# Substitutions in an antibody against a DUF559 protein

The starting design is an antibody Fv, a pair of heavy and light variable domains, directed at a DUF559 domain-containing protein from Pasteurellaceae. How it sits on this target is uncertain: no placement is reliable enough to assign contacts. Every structure and binding effect here is computed rather than measured.

Target: MRNQNKQLAQYATELRRNMTDAEYALWYHLRNKNFCGIRFNRQVIIGRYIVDFCCRRLKLIIELDGIQHIEQARYDLERTKYLNNKGYKVIRFWNDEVLTKIDNVLEEIYIEIEQLSPLSLRQLPP

Starting design: VH: QVQLVQSGAEVKKPGASVKVSCKASGYTFIAYYIHWVRQAPGQGLEWMGYIFPVIGLTKYNEKFKGKATMTSDTSASTAYMELSSLRSDDTAVYYCARRLRGKSYFAYWGQGTTVTVSS VL: DIVMTQSPSTLSASVGDRVTITCKASQSIGSDLAWYQQKPGKAPKLLISDANKLQSGVPSRFSGSGSGTEFTLTISSLQPDDFATYFCQQYYGSPATFGQGTKLEIK

A model of the two together, with the target as the first chain:
């Protein structure tokens, strides 16, 4: 258990140093509370997993998937179930969506924030 | 039901400006981009840009940078597009539009605002 | 910018005819294409999304097909209400771009 935690911390640090193009494109909008004053962090350790983006206050996780994630469907299912059991809402976007349709991604993220936040006062979009 | 209701037709002289409004109802205004699309007489549709009201983020088609300014009033659930230094080739119908949630195509359109620029 | 080219520019047909309108993209757009109907003095109305997905309330005589660079809108049995101009729109890239339109005239 101690060695797993140290390894996860090392992996998280390495991932924070090596952004993909899609991660950078989304992080540009989320960093420094730029998105609706909401604090997001990158490469956050939650249990045994490192997640791409997380708001701990809202328990919202955003994951960016490449095509290789299709080939790991069972791992992604078990990962999502674990995170859901910890109380987190997980939303996923393809890397291509982020790179070519960032405005749609930001729209969907805001809708999810609004559904999770007491401050938004929104229950259902139209 | 989602509705976008635009301000009425405008007749302007060259050099003037015009501000078109788009009042939204039936959904959470700040959560969705409002897009602006122009249609010159007998012509096709041209995307002009958008505003994301919750954060005031705008993006303009390069063709309309310096011509169009997009703003919003969240308390009134209304988006605006101002056209400056009007010329006769700015004569067109201007639409506001909203995407379907989670999609990139326009499911909801305003009725259009005709702007006529004539000397 | 991704250029969308429609053909024909004008199409004359009779009630009951099968008509086909083509839209070509200057590069592959996958299936990121919508079709709109526009009647004179009215805003565009969404008919088809994702190249072939018929929108709710749109008559089943409308259908879409294609992927990549070439797409078609088909009306299987033309009705008087189908007199309009039709536009395609790509949403693969930014900026979103529209075809120049096809005016469908009923004889």
């Amino acid at each position: 258990m101690r060695n797993q935690n140290k390894q996860l911390a090392q992996y998280a640090t390495e991932l924070r140093r090596n952004m993909t193009d899609a991660e950078y494109a989304l992080w540009y909008h989320l960093r420094n509370k730029n998105f609706c004053g909401i604090r997001f962090n990158r490469q956050v350790i939650i249990g045994r997993y490192i997640v791409d983006f997380c708001c701990r206050r809202l328990k919202l996780i955003i994951e960016l998937d490449g095509i290789q994630h299709i080939e790991q469907a069972r791992y992604d299912l078990e990962r999502t179930k674990y995170l859901n059991n910890k109380g987190y809402k997980v939303i996923r976007f393809w890397n291509d969506e982020v790179l070519t349709k960032i405005d749609n991604v930001l729209e969907e993220i805001y809708i999810e924030i609004e559904q999770l936040s007491p401050l938004s006062l929104r229950q259902l979009p139209p | 039901q989602v509705q976008l209701v635009q301000s009425g037709a405008e007749v302007k002289k060259p050099g003037a400006s015009v501000k078109v409004s788009c009042k939204a109802s039936g959904y959470t205004f700040i959560a969705y981009y409002i897009h602006w699309v122009r249609q010159a007489p007998g012509q096709g549709l041209e995307w002009m840009g958008y505003i994301f009201p919750v954060i005031g983020l705008t993006k303009y088609n390069e063709k309309f940078k310096g011509k169009a300014t997009m703003t919003s009033d969240t308390s009134a659930s209304t988006a605006y597009m101002e056209l400056s230094s009007l010329r006769s080739d700015d004569t067109a119908v201007y639409y506001c539009a909203r995407r379907l949630r989670g999609k990139s195509y326009f499911a909801y359109w305003g009725q259009g605002t005709t702007v006529t620029v004539s000397s | 910018d991704i250029v969308m080219t429609q053909s024909p520019s004008t199409l004359s047909a009779s009630v009951g005819d099968r008509v086909t309108i083509t839209c070509k993209a200057s590069q592959s757009i996958g299936s990121d294409l919508a079709w709109y109907q526009q009647k004179p003095g009215k805003a565009p109305k969404l008919l088809i999304s994702d190249a072939n997905k018929l929108q709710s309330g749109v008559p089943s005589r409308f259908s879409g097909s294609g992927s990549g660079t070439e797409f078609t809108l088909t009306i299987s049995s033309l009705q008087p209400d189908d007199f309009a101009t039709y536009f395609c729109q790509q949403y693969y890239g930014s900026p979103a771009t529209f075809g120049q339109g096809t005016k469908l005239e009923i004889k």

Antibody residues carry the prefix H: for the heavy chain or L: for the light chain, and target residues have none. Numbering runs sequentially along each chain. Each variant is compared with the baseline, the best design so far.

## 1. H:H35D and H:R101Y

An aspartate replaces histidine in the CDR-H1 loop, and a tyrosine replaces arginine in CDR-H3. Neither old residue has an assignable partner. What the pair does is reduce predicted binding. The placement stays uncertain, and although both substitutions shift the charge in the negative direction, their effects cannot be separated.

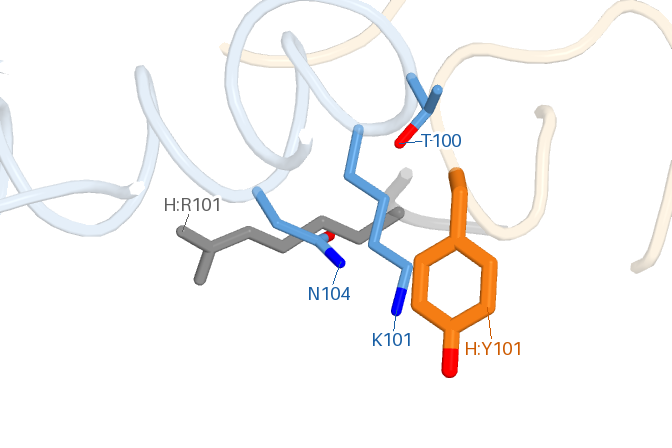
H:R101Y near target T100, K101 and N104, with the old binder laid onto the new pose, the old side chain gray, the new one orange and target residues blue. Dashes in these pictures mark polar contacts in a single prediction; the discussion ignores those that don't recur across predictions.

## 2. H:Y32W

This CDR-H1 tyrosine, whose contacts are unknown, becomes the larger tryptophan. The computed verdict is destabilizing for binding. The bulkier ring may fit poorly, but there is no dependable structure to check.

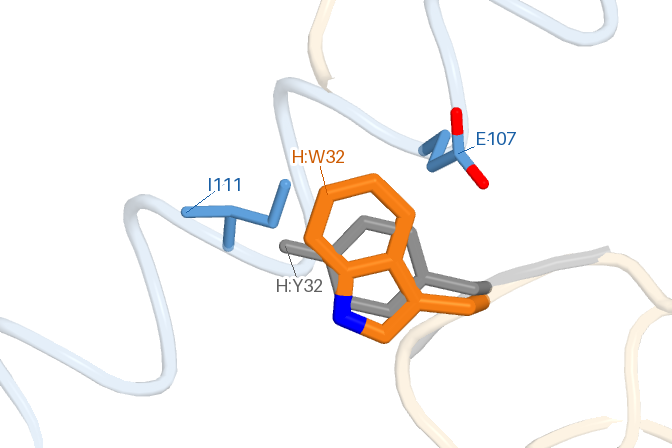
H:Y32W beside target E107 and I111.

## 3. H:Y33K and H:F52I

Two aromatic residues without established partners change together, to lysine in CDR-H1 and isoleucine in CDR-H2. If both are introduced, predicted binding is impaired. The complex remains unresolved, and either substitution could be responsible.

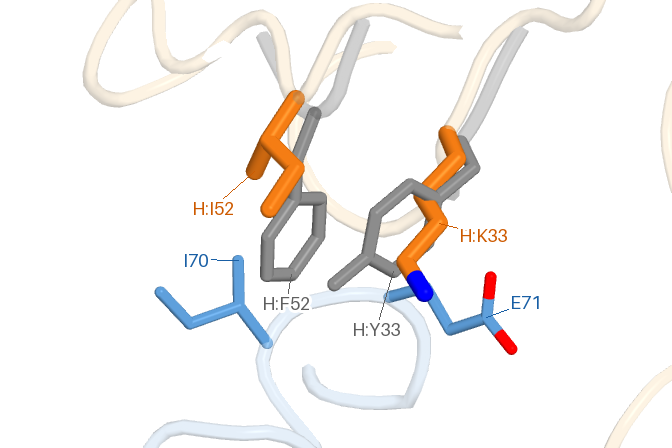
H:Y33K and H:F52I with target I70 and E71, the old binder laid onto the new pose.

## 4. H:Y27F

This substitution removes the hydroxyl from a CDR-H1 tyrosine with no known target contact. The expectation is that it weakens binding. The hydroxyl might help shape the loop, though no reliable contacts support that idea.

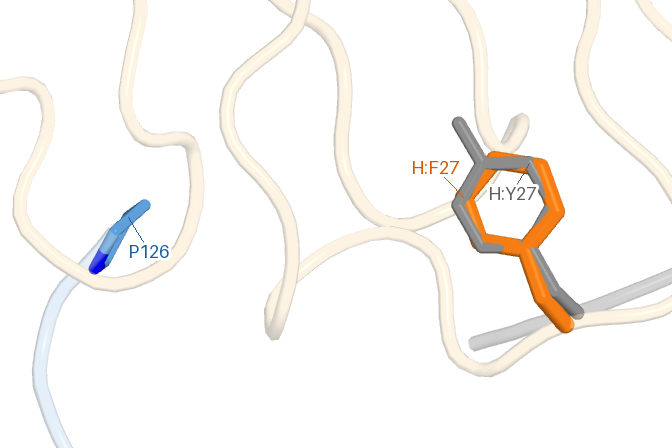
H:Y27F shown with target P126.

## 5. H:F52N

The CDR-H2 phenylalanine, its partners still undefined, now changes alone to a small, polar asparagine. The effect is to lower predicted binding. No clear placement emerges, but together with variant 3 this suggests that the ring is useful.

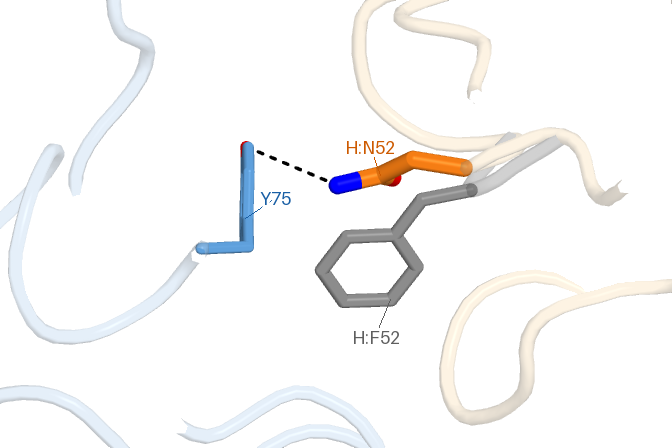
H:F52N with target Y75, the old binder superimposed on the new pose.

## 6. H:L57Y

A CDR-H2 leucine of uncertain contacts gives way to tyrosine. The change is modelled as destabilizing for binding. A longer, more rigid side chain with a polar tip may suit the position less well, although the geometry is too doubtful to say.

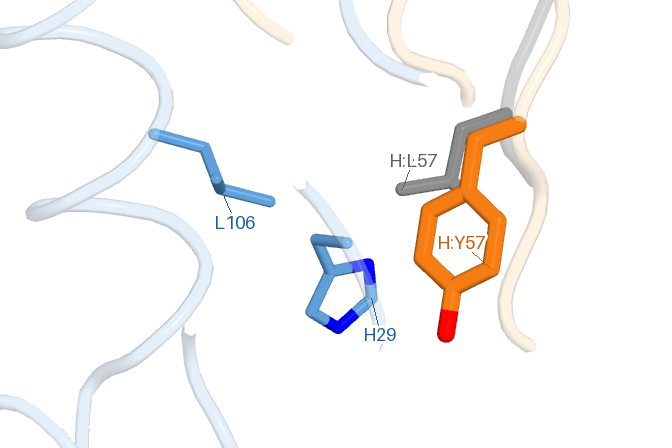
H:L57Y beside target H29 and L106.

## 7. H:R101G

This CDR-H3 arginine, with no partner yet assigned, loses its whole side chain. With glycine in its place, predicted binding suffers. The pose is again unreliable, but both variants lacking this arginine fall behind, so its charge or reach may matter.

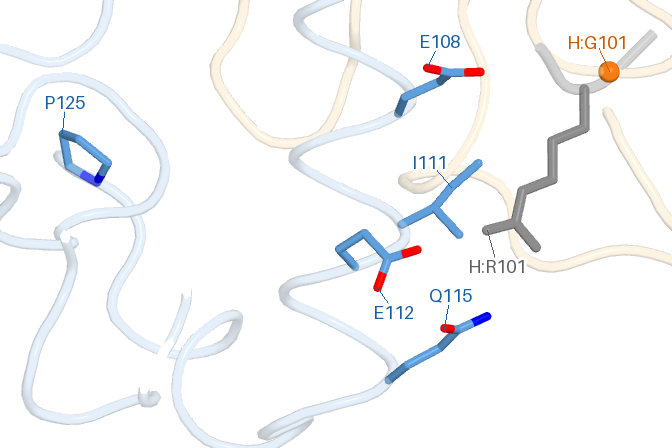
H:R101G with target E108, I111, E112, Q115 and P125.

## 8. H:Y33K

The lysine from variant 3 now appears alone, replacing a tyrosine whose contacts remain unknown. The prediction is that it weakens binding. There is no trustworthy interface to inspect, but a flexible, charged chain seems a poor substitute for the ring.

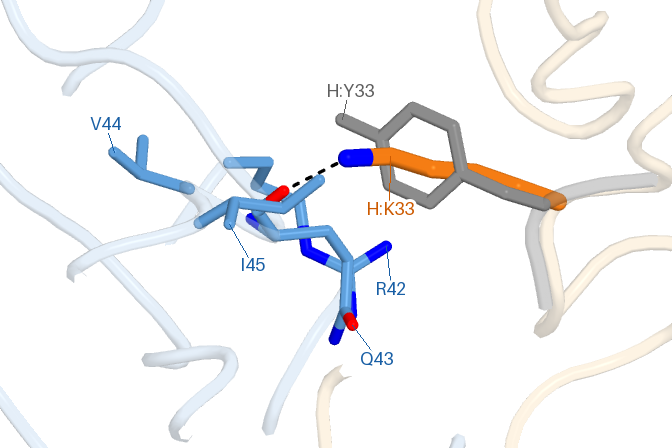
H:Y33K with target R42, Q43, V44 and I45, the old binder laid onto the new pose.

## 9. H:R98G

Glycine replaces the arginine at the base of CDR-H3, which has no defined target partner. What this does is reduce modelled binding, so the starting design remains the baseline. The placement is still unsettled. An arginine here often braces the loop in antibodies, and glycine may remove that support.

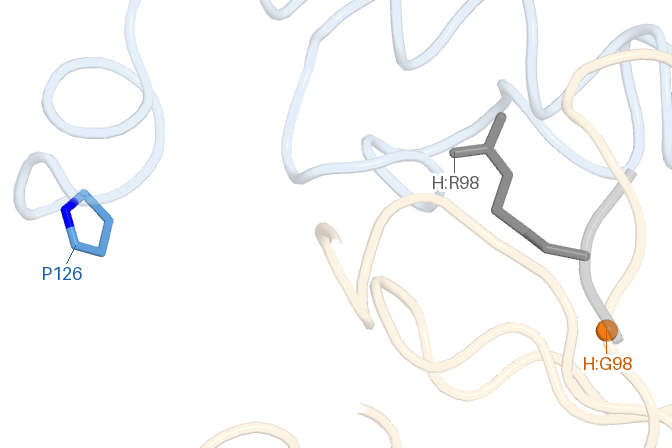
H:R98G shown with target P126.

## 10. H:R99K

The next arginine, also without assignable contacts, becomes lysine and keeps its positive charge. The computed verdict is strongly stabilizing for binding, and H:R99K enters the baseline.

The antibody now has a credible placement, in which H:K99 forms a salt bridge with D103 on a target helix. Since both residues are positive, shape is the likelier explanation: lysine's compact amino group may fit where arginine's broad guanidinium group is awkward.

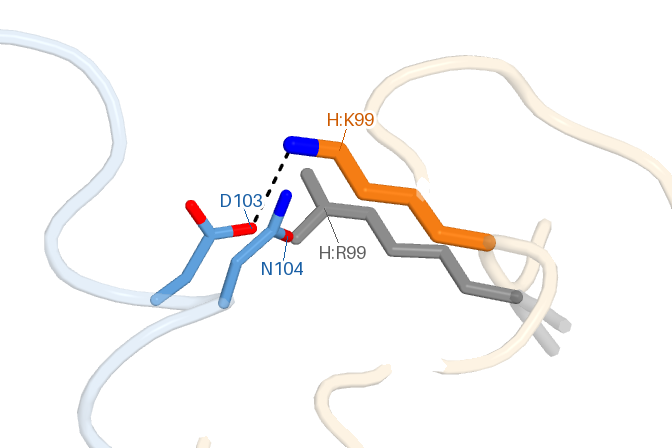
H:R99K beside target D103 and N104.

## 11. H:I55L

In CDR-H2, H:I55 rests against F35 in a target loop. If its isomer leucine is introduced, predicted binding improves, and H:I55L is carried forward.

Leucine still lies against F35, while neighboring H:V54 loses its contact with target C36. The contacts alone do not explain the gain. Moving the side-chain branch farther from the backbone may allow a more comfortable hydrophobic fit.

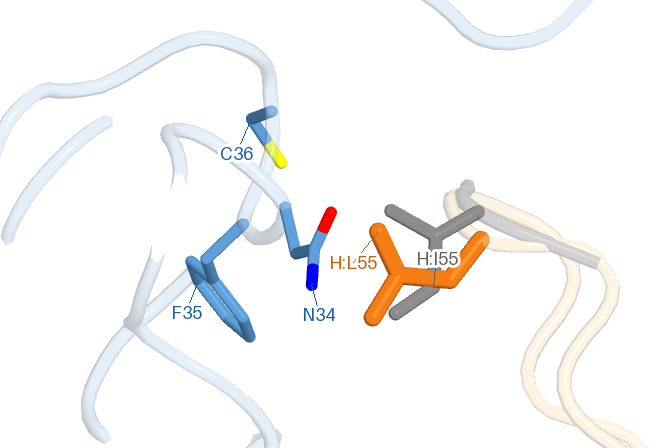
H:I55L with target N34, F35 and C36.

## 12. H:F52L and L:S94T

H:F52, nestled against target F35, L106 and E107, becomes leucine. In CDR-L3, L:S94, which only grazes target T100, becomes threonine. The pair is expected to weaken binding greatly, and neither is kept.

The antibody no longer has a reliable placement. Leucine may be unable to span the target's loop and helix as the flat ring does, which would fit the earlier isoleucine and asparagine variants. The light-chain substitution could also contribute.

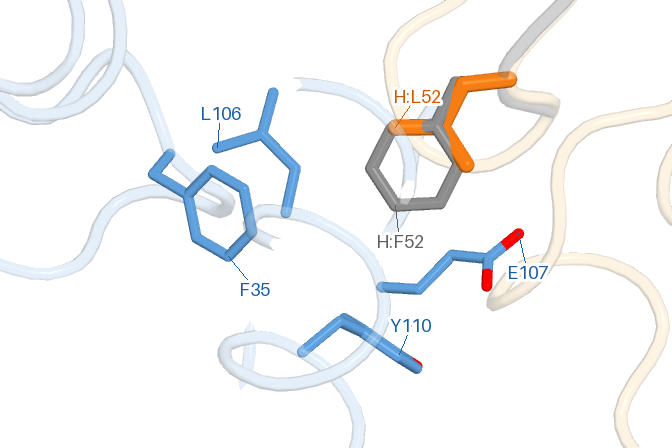
H:F52L with target F35, L106, E107 and Y110, the variant laid onto the earlier design's pose.

## 13. H:K99R

In the baseline, H:K99 makes a salt bridge with target D103 and a hydrogen bond to N104. What restoring arginine does, with H:L55 now present, is reduce predicted binding. Lysine stays.

Arginine keeps those contacts and adds a salt bridge to E107. Elsewhere, H:V54 regains C36 and H:R101 pairs with E112. However, H:H35 loses its hydrogen bond to D103, H:F52 leaves F35, and H:L57 leaves target H29. Arginine can evidently be accommodated, but perhaps only by disturbing neighbors that are worth more than the added salt bridges.

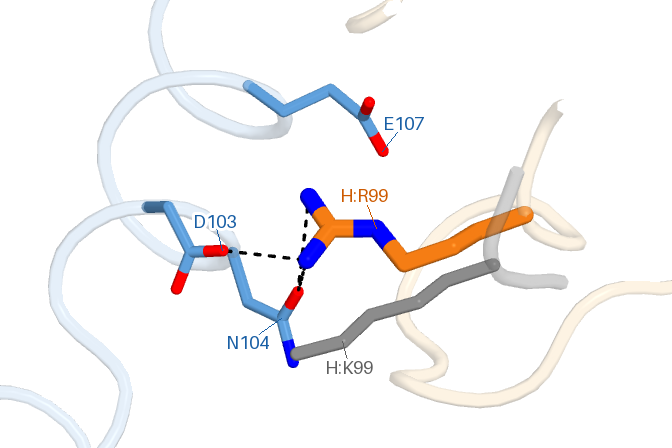
H:K99R beside target D103, N104 and E107.

## 14. H:G102K

Lysine replaces a CDR-H3 glycine that lightly brushes target N104 and E108. The change is modelled as strongly destabilizing for binding, and the baseline holds.

The lysine lies against E108, forms a salt bridge with it and makes a backbone hydrogen bond to E107. H:K99 and H:R101 also gain contacts with E107, and H:Y33 bonds to the backbone of D103. Yet H:I30 loses its packing against Y110, and H:Y32 comes away from E107 and I111. A likely reading is that making room for a side chain costs CDR-H1 packing that the new polar contacts cannot repay.

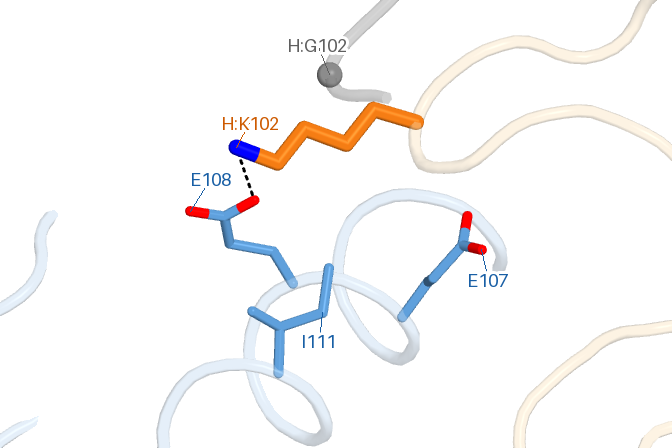
H:G102K with target E107, E108 and I111.

## 15. H:G102V and H:K103N

The same glycine becomes valine, while H:K103, which has a backbone hydrogen bond to target N104, becomes asparagine. If both are introduced, predicted binding is severely impaired, so neither is retained.

No dependable pose remains. The two effects are not isolated, but alongside variant 14 the result suggests that the loop needs glycine's small size or backbone freedom.

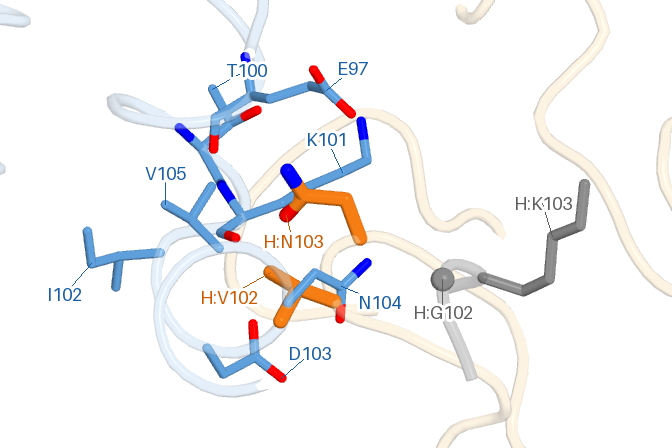
H:G102V and H:K103N with target E97 and T100 through V105, the variant laid onto the earlier design's pose.

## 16. H:T28R and H:Y33F

In CDR-H1, H:T28 has no consistent target contact and becomes arginine. H:Y33, which lies against D103 and E107 and makes a backbone hydrogen bond to E107, becomes phenylalanine. The prediction is that the pair strengthens binding, and both join the baseline.

H:R28 forms a salt bridge with target E114 and rests against P126. H:F33 keeps the tyrosine's contacts and also reaches L106. Arginine may extend the interface, while losing the hydroxyl may let the ring settle against a hydrophobic neighbor. Neither is tested alone, so the gain belongs to the pair.

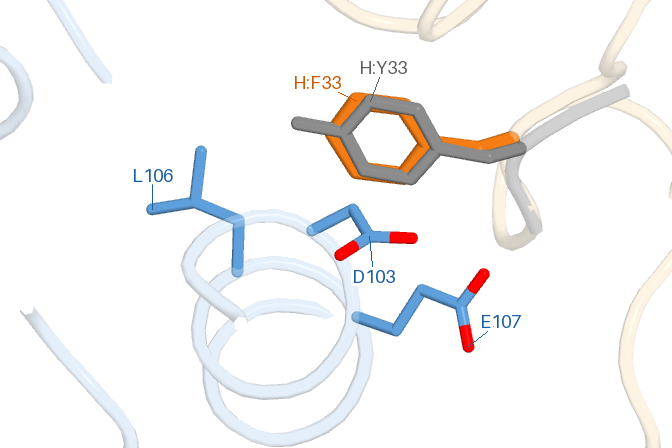
H:Y33F beside target D103, L106 and E107.

## The final design and what the target favors

The best design overall carries H:T28R, H:Y33F, H:I55L and H:R99K, with the light chain unchanged. Its predicted binding is far better than that of the start, and its interface is modelled with confidence.

Final design: VH: QVQLVQSGAEVKKPGASVKVSCKASGYRFIAYFIHWVRQAPGQGLEWMGYIFPVLGLTKYNEKFKGKATMTSDTSASTAYMELSSLRSDDTAVYYCARKLRGKSYFAYWGQGTTVTVSS VL: DIVMTQSPSTLSASVGDRVTITCKASQSIGSDLAWYQQKPGKAPKLLISDANKLQSGVPSRFSGSGSGTEFTLTISSLQPDDFATYFCQQYYGSPATFGQGTKLEIK

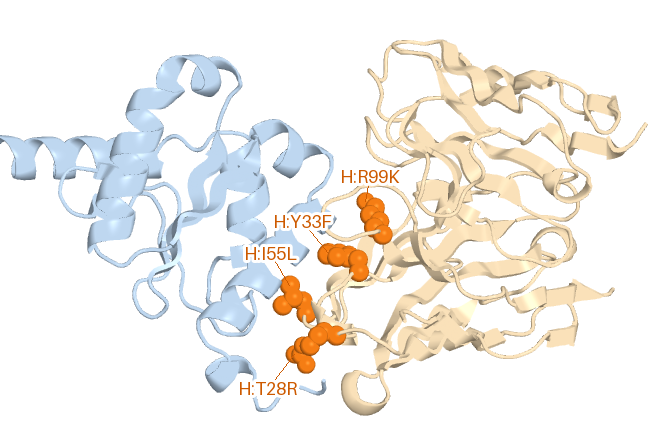
The final complex, with the target pale blue, the binder pale orange and side chains that differ from the start as orange spheres.

The predictions favor well-placed positive side chains along the target's acidic helix: H:K99 at D103, H:R101 at E108 and H:R28 at E114. The clearest evidence is for H:K99, where lysine outperforms arginine in both comparisons. Hydrogen bonds accompany these salt bridges, from H:H35 to D103 and from H:K103 and H:S104 to N104. L:Y91 and L:Y92 add backbone hydrogen bonds to target K101.

They also favor close hydrophobic packing. The rings of H:Y32, H:F33 and H:F52 gather around E107 and between them reach F35, L106 and I111. Aliphatic side chains cover the adjoining surface, with H:L55 against F35 and C36, H:V54 against C36 and Y110, H:L57 against target H29, and H:I30 and H:A31 against Y110.

The predictions argue against removing the rings of H:F33 or H:F52, enlarging H:Y32 or H:L57, trimming H:Y27, H:R98 or H:R101, and giving H:G102 a side chain. Above all, they favor charge pairing that leaves the surrounding packing intact, since an added salt bridge can come with weaker predicted binding when neighboring contacts are lost.